The target is a pyridine nucleotide-disulphide oxidoreductase dimerisation domain-containing protein.

Target sequence: MLWVIRVKFNINNIPTGIYTNPEVASIGLTEDEARKKYDIVVGRFNFVGNGRALTSAITKGFVKVIADSRYGQILGVHIFGPSAVEMINEAAVLMEMEITVYEVGQIIHGHPTYSEALVEACLDCIGKSIYIPRA

Starting minibinder sequence: SQKEVEERVDRLTHMMMTFMMFDSSDLKEILEYFKNAGDSPDNKFIVKAIELVLELKKNKVPRKESRRKIRKLTQKFFLEQGIKVKFD

Here is the predicted structure of the unmutated complex.
């Protein structure tokens, strides 16, 4: 019984990060890795558009979310920006609980916060046409 | 101590392996940021680490060998800094 529980541990849900300035963090699959196994959508949000980043004069960085196109399962999250190492833990929880990009958009986040960028990147996955890129 | 230095090298190497988890296009964006962020020893090391990762990914170098190469870069960085680097 205990062996079955340990076998269900998803090794892809281990976050990594670097305390550079801005920070760098990642969990799950890259775009390239995900395309090998899934039909994917990619969502992105730049921190220059984030209200908390504006108050901190942050002009660079992004959140990228990779999800399967059918169900919106989050396959990977990659962050370059403020508090990336902390925000990646939210991504780890979302992936472990199998929360989809559709469901993340329904979860109220505090305003203004850096974590709103993760919500916006997830929303960017929804209904987006791949031939109309966002800047 | 030598044991403490090796642990710091391994921790920093592990952190630098995070760059392997990004697509090359994203890494190029991060690289451009740090190239323009000033010439601190830390920024120079970050630039060298990303450049190495981009080359490792381009040449499809296996993960074990990639880690060994990143570790060698990290060791050189510590030696250049007199083992006083703070990346934890």
């Amino acid at each position: 019984m205990l062996w079955v529980i340990r076998v269900k541990f998803n090794i892809n849900n281990i976050p990594t990060g670097i305390y550079t300035n801005p920070e760098v963090a990642s969990i799950g699959l890259t775009e390239d890795e995900a395309r090998k196994k899934y039909d994917i959508v990619v969502g992105r949000f730049n921190f220059v558009g984030n209200g908390r980043a504006l108050t901190s004069a942050i002009t660079k960085g992004f959140v990228k979310v990779i999800a399967d196109s059918r169900y919106g399962q989050i396959l990977g999250v990659h962050i370059f920006g403020p508090s990336a190492v902390e925000m990646i833990n939210e991504a780890a929880v979302l992936m472990e609980m199998e929360i989809t990009v559709y469901e993340v958009g329904q979860i109220i986040h505090g305003h203004p916060t850096y974590s709103e960028a993760l919500v916006e990147a997830c929303l960017d996955c929804i209904g987006k046409s791949i031939y109309i890129p966002r800047a | 101590s030598q044991k403490e230095v090796e642990e710091r090298v391994d921790r920093l190497t592990h952190m630098m392996m995070t760059f392997m988890m990004f697509d090359s296009s994203d890494l190029k964006e991060i690289l451009e940021y740090f190239k323009n962020a000033g010439d601190s020893p830390d920024n120079k090391f970050i630039v060298k680490a990303i450049e190495l990762v981009l080359e490792l990914k381009k040449n499809k170098v296996p993960r074990k060998e990639s880690r060994r190469k990143i570790r060698k870069l990290t060791q050189k960085f510590f030696l250049e800094q007199g083992i006083k680097v703070k990346f934890d």

All structures, and every call on whether a mutation helps, hurts or preserves binding, are computed rather than measured.

Trial 1 makes M15→E + M21→R in the binder's first helix. M15 rests on target I18, and the backbone of M21 hydrogen-bonds to target H78. The predicted effect on binding is positive, and the pair is carried forward as the baseline. E15 only grazes target G17 and I18, while R21 adds a backbone hydrogen bond to target S26. That bond may help secure the helix, but neither mutation can be credited alone.

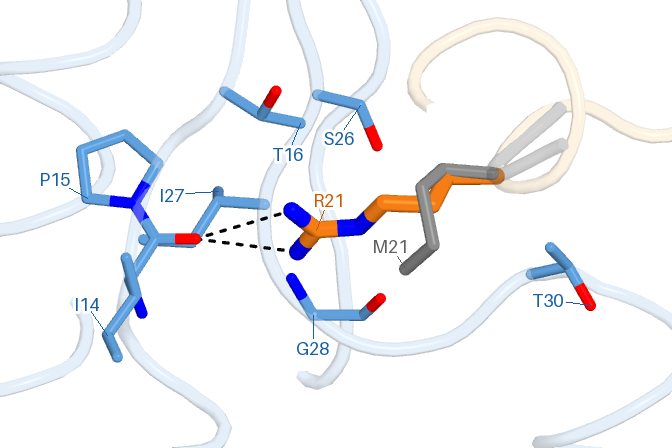
M21→R near target T16, S26 and T30, with the old side chain gray, the new one orange and target residues blue. Each close-up shows one of several predicted models, with close polar atoms joined by dashes; a bond that most other predictions lack is treated as absent in the text.

Trial 2 makes D26→M in the second helix, where D26 forms salt bridges with target R44 and K64 and touches target F62. Were the binder to take this on, the expected result would be a loss of binding. M26 lies against target F62, K64 and H78, but the salt bridges disappear, as does the hydrogen bond from binder D23 to the backbone of target D32. Nonpolar contact seems a poor substitute for charge pairing here.

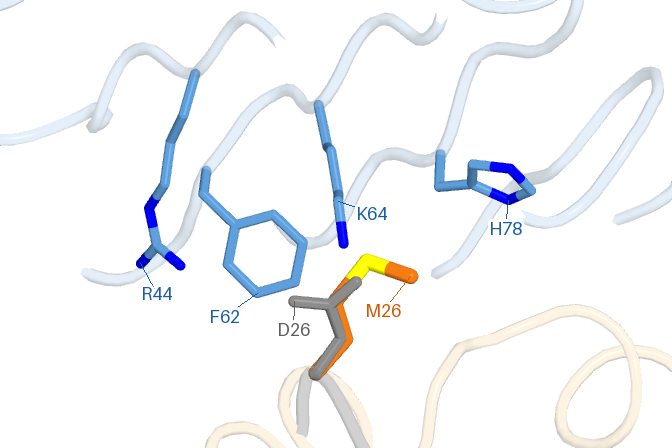
D26→M with target R44, F62, K64 and H78.

Trial 3 makes I30→F, at a second-helix residue seated on target F62 and F80. The computed call on binding is unfavorable. F30 keeps these partners and reaches target V24, but binder F19 loses target V24, binder F22 loses target F62, and binder R21 loses its bond to target H78. The larger ring probably crowds its neighbors.

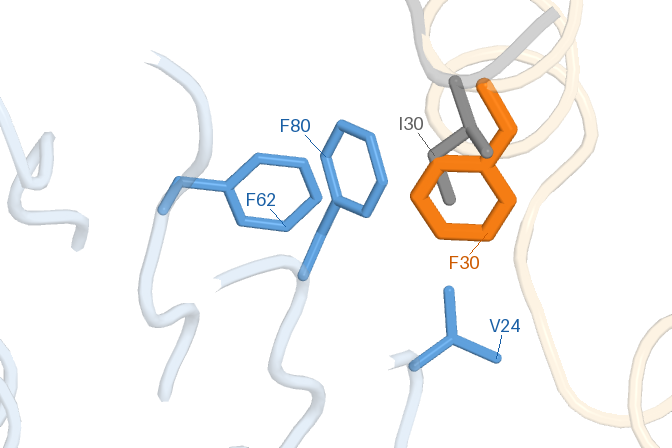
I30→F with target V24, F62 and F80.

Trial 4 makes F34→M, further along the second helix, where F34 covers target T20, N21 and F80. When this is applied, the model says contact with the target should weaken. M34 retains only target T20, suggesting that a slim chain cannot cover this loop as a broad ring does.

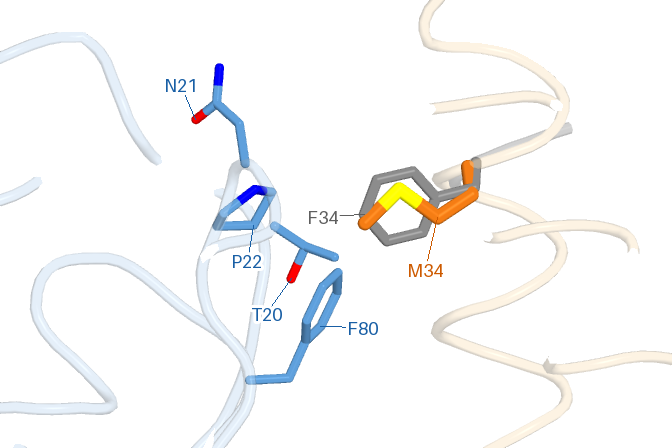
F34→M beside target T20, N21, P22 and F80.

Trial 5 makes R21→L + Y33→W. The backbone of R21 bonds to target S26 and H78, while Y33, in the second helix, leans on target P22, K60 and F80. So edited, the binder is predicted to bind far less strongly. L21 touches target T16 and S26 but keeps only the H78 bond, and W33 has the same partners as the tyrosine. Binder T18 loses its hydrogen bond to target T16, and binder F22 leaves target F62. The lost bonds may matter, though either mutation could be responsible.

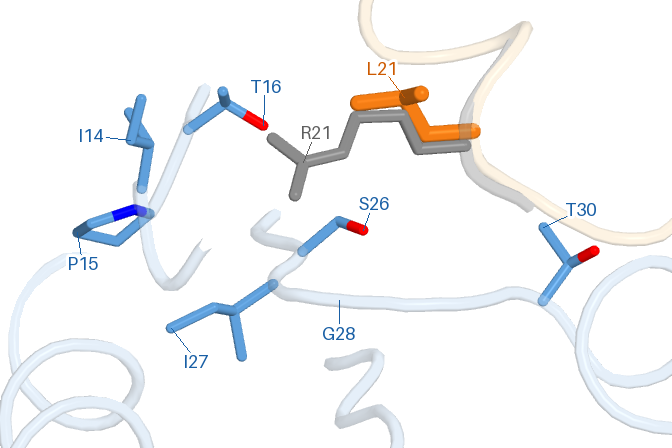
R21→L near target T16, S26 and T30.

Trial 6 makes M16→L + I30→D. M16, in the first helix, contacts target I18, and I30 contacts target F62 and F80. Per the predictions, the pair appears to compromise binding severely. L16 scarcely reaches target I18, D30 keeps only target F80, and binder F34 loses target N21. Placing a carboxylate against aromatic rings is likely costly, although its share of the loss is not isolated.

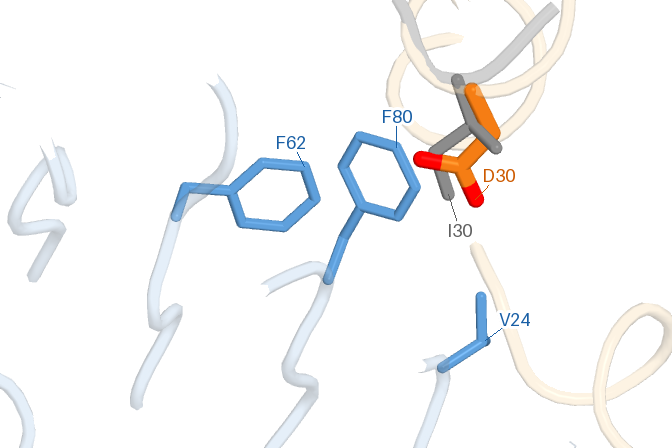
I30→D with target V24, F62 and F80.

Trial 7 makes T18→N + I30→W. T18, in the first helix, hydrogen-bonds to target T16 and nestles against it and target I18; I30 sits on target F62 and F80. The modelled effect on binding is strongly negative. N18 keeps the packing without the hydrogen bond, and W30 extends to target V24. Binder E15 gains contact with target I18 and Y19, but binder M16, F19 and R21 lose their links to target I18, V24 and H78, respectively. This resembles the crowding inferred in trial 3, perhaps compounded by the missing threonine bond.

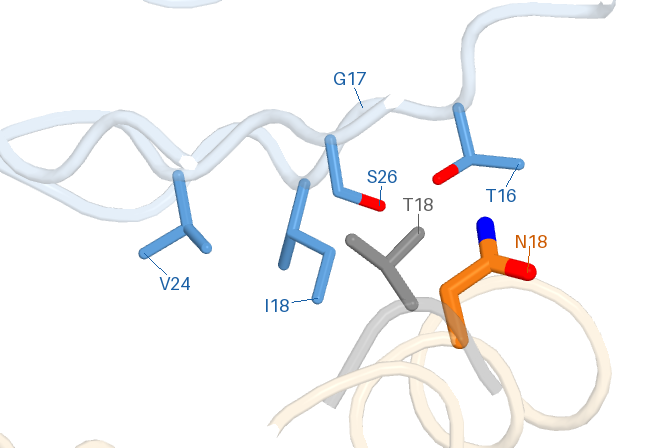
T18→N among target T16, G17, I18, V24 and S26.

Trial 8 makes I30→F + Y33→F. Both old residues touch target F80, with I30 also on target F62 and Y33 on target P22 and K60. Were the binder to adopt both, the predicted result would be weaker binding. F33 preserves the tyrosine's contacts. F30 again reaches target V24 as binder F19 loses it, and binder F22 parts from target F62 and I79. Since I30→F is unfavorable by itself, this says little about the tyrosine hydroxyl.

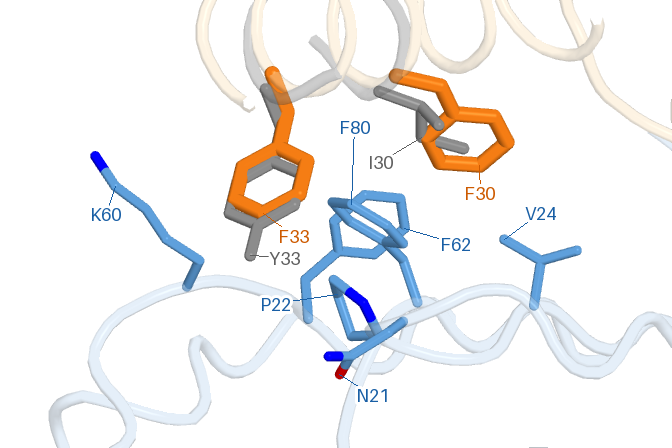
I30→F + Y33→F with target P22, V24, K60, F62 and F80.

Trial 9 makes D23→E + I30→T. D23, in the loop after the first helix, touches target T30 and E31 and forms a salt bridge with target K64. It also hydrogen-bonds to the backbone of target E31 and D32, despite their like charge. I30 rests on target F62 and F80. Evaluated for binding, the pair draws an unfavorable prediction. E23 stays near the target's acids without the hydrogen bonds or salt bridge, and T30 loses target F62. The longer acid may keep the repulsion while forfeiting what offsets it, though the smaller, more polar threonine could also contribute.

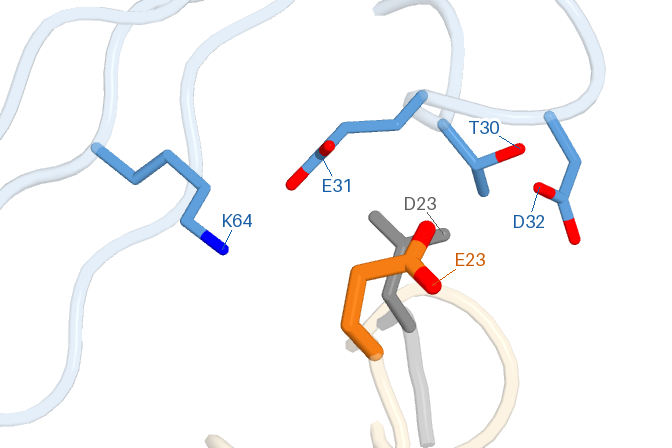
D23→E with target T30, E31, D32 and K64.

Trial 10 makes F22→Y + I30→K. From the binder's loop, F22 contacts target V24, A25, S26, F62, H78 and I79, while I30 lies on target F62 and F80. With both applied, contact is expected to weaken sharply. The binder cannot be placed reliably, so there are no new contacts to interpret. Adding a hydroxyl and a charge to a largely nonpolar patch is a plausible cause, but only a guess.

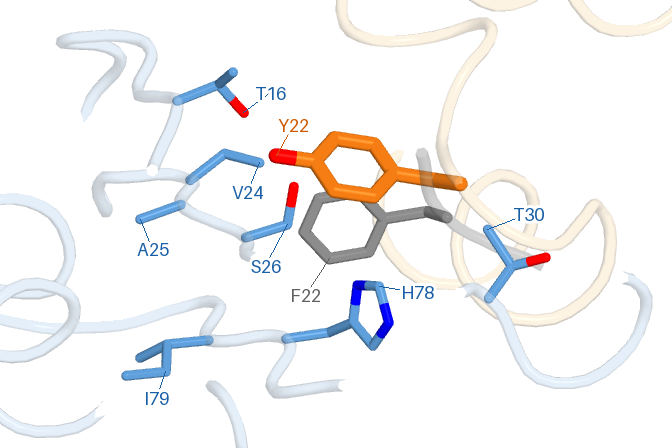
F22→Y with target V24, A25, S26, H78 and I79.

Trial 11 makes T18→H + D23→Y. T18 hydrogen-bonds to target T16, and D23 engages target K64 and the backbone of target E31 and D32. Edited this way, the binder is computed to bind much less strongly. H18 still touches target T16 and I18, and Y23 touches target E31, but all those polar links are gone. Binder M16 also loses target I18, and binder R21 its bond to target H78. Both sites may need short polar side chains, although their effects cannot be separated.

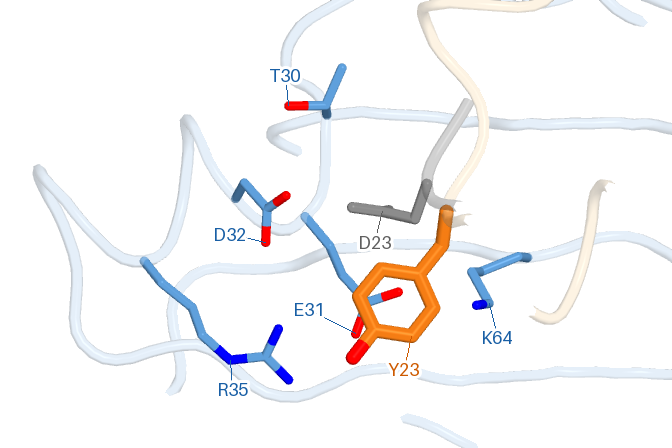
D23→Y near target T30, E31, D32, R35 and K64.

Trial 12 makes F22→M, replacing the ring that spans target V24, A25, S26, F62, H78 and I79. Per the predictions, this appears to boost binding, and it joins E15 and R21 in the baseline. M22 touches only target V24, and binder R21 loses its bond to target H78. However, binder D26 now packs against target K64, and binder I30 reaches target V24. A flexible side chain may let its neighbors settle, though the contacts alone do not explain the gain.

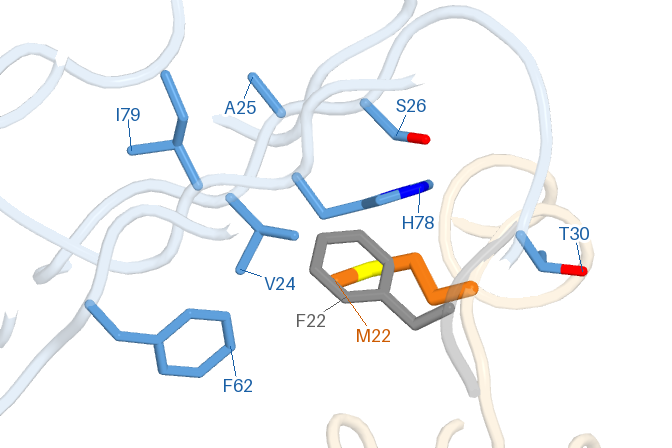
F22→M among target V24, S26, F62, H78 and I79.

Trial 13 makes E15→Q + F34→W. In the new baseline, E15 lies on target I18, and F34 on target T20, N21 and F80. The predicted effect on binding is about neutral, so the baseline stands. Q15 adds a hydrogen bond to the backbone of target Y19. W34 holds target T20 and N21 but not F80, and binder I30 loses target V24. Gains and losses may cancel.

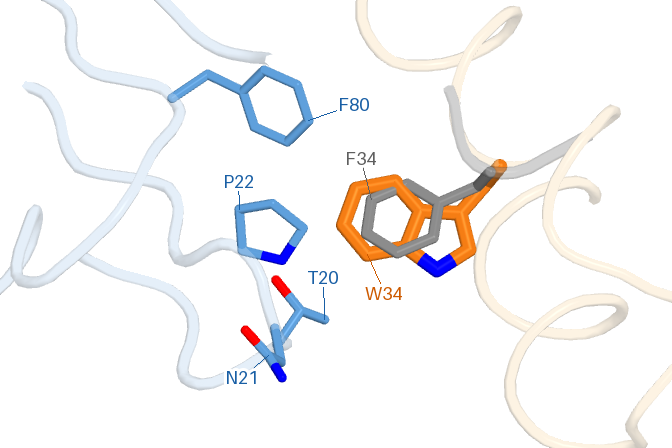
F34→W beside target T20, N21, P22 and F80.

Trial 14 makes F34→W + I46→L. F34 covers target T20, N21 and F80, and I46 meets target T20 from the third helix. Were the binder to take on both, little change in binding would be expected, and neither is kept. W34 covers target T20, N21 and P22, L46 retains target T20, and binder I30 again loses target V24. Set against trial 4, this suggests that an aromatic face on the target loop matters more than reaching target F80.

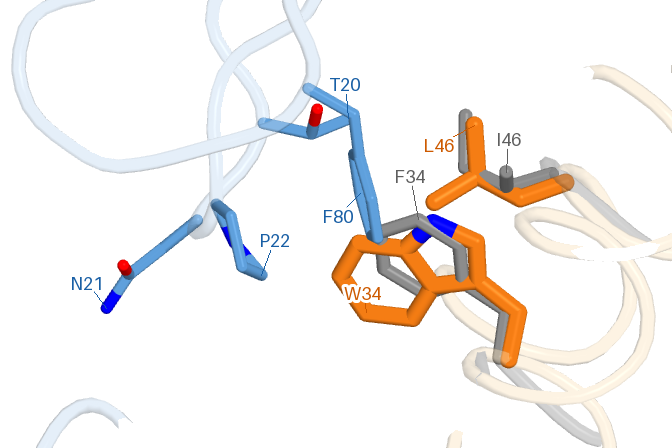
F34→W + I46→L with target T20, N21, P22 and F80.

Trial 15 makes M22→W, where the methionine touches just target V24. The computed verdict on binding is unfavorable. W22 spreads across target V24, S26, F62, H78 and I79, and binder R21 gains a salt bridge with target E33. Yet binder T18 loses its bond to target T16 and its contact with target I18, binder I30 leaves target V24, and binder D26 nears the like charge of target E31. Bulk here seems to win local contact at the expense of the surrounding fit.

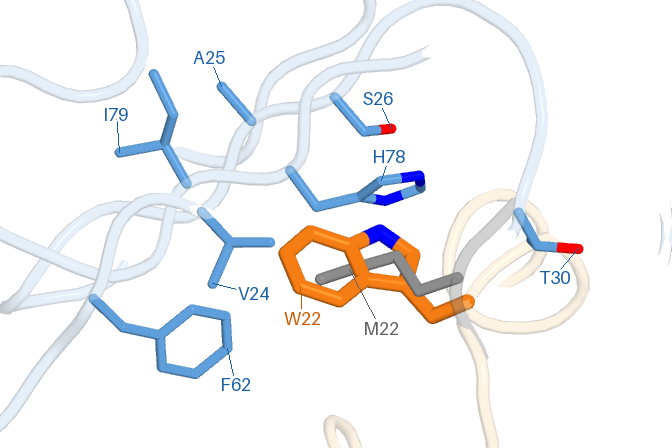
M22→W among target V24, S26, F62, H78 and I79.

Trial 16 makes D26→T. D26 lies against target F62 and K64 and forms a salt bridge with the lysine. When this is applied, contact is predicted to weaken greatly. T26 keeps target F62 and hydrogen-bonds to target K64, so a neutral hydroxyl apparently cannot stand in for the charge.

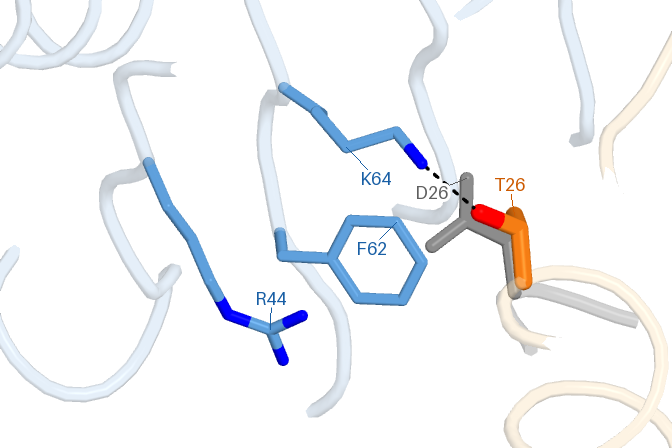
D26→T with target R44, F62 and K64.

Trial 17 makes D26→I, at the same aspartate that touches target F62 and pairs with target K64. With this mutation, the binder is expected to bind far less strongly. I26 contacts target F62, K64 and H78 without a salt bridge. As with methionine and threonine, the missing negative charge is the likeliest cause.

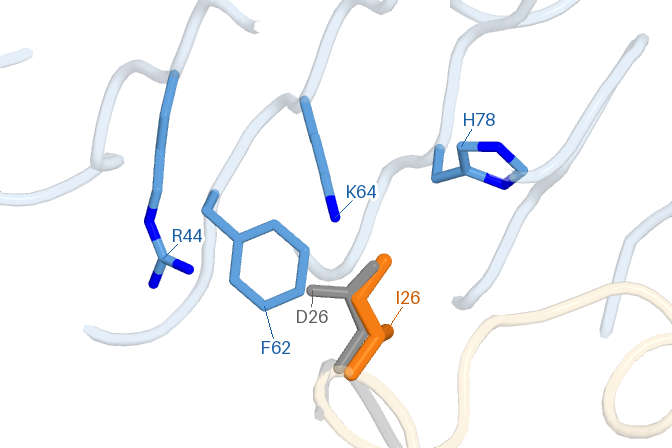
D26→I with target R44, F62, K64 and H78.

The best design overall carries M15→E + M21→R + F22→M. It is predicted to bind far better than the starting design, and its interface is modelled with confidence.

Final sequence: SQKEVEERVDRLTHEMMTFMRMDSSDLKEILEYFKNAGDSPDNKFIVKAIELVLELKKNKVPRKESRRKIRKLTQKFFLEQGIKVKFD

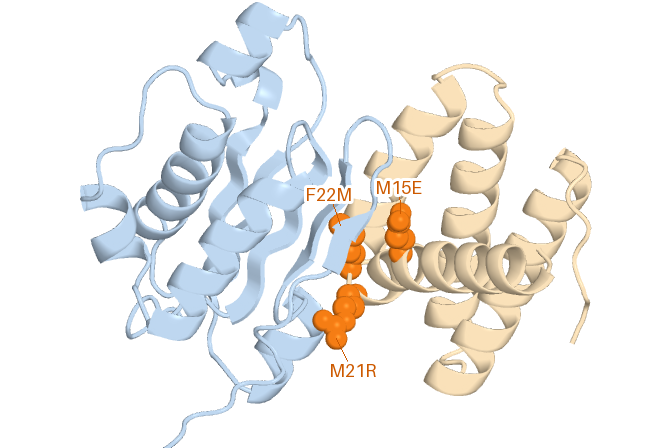
The whole final complex, with the target pale blue, the binder pale orange and the side chains from M15→E + M21→R + F22→M as orange spheres.

Against this target, the predictions favor moderately sized nonpolar side chains at the center: binder M22 on target V24, and binder I30 on target V24 and F80. Binder M16 and F19 cover target I18, while binder Y33 and F34 lay aromatic rings along the target's T20 to P22 loop. Tryptophan at binder position 34 appears tolerated in the pairs tried.

Around this center, the predictions favor well-placed polar groups, most clearly an acid at binder position 26 facing target K64. The best design also keeps binder T18 bonded to target T16, binder D23 bonded to the backbone of target E31 and D32, and the unvaried binder E29 paired with target R44. Binder E15 and R21 are supported as a pair.

In the binder, the predictions argue against removing the charge at 26, placing aromatic bulk at 22 or 30, or giving up the ring at 34. Less directly, paired mutations also count against polar residues at 30 and longer side chains at 18 and 23. Extra contact at one position tends not to help when neighboring residues lose their own.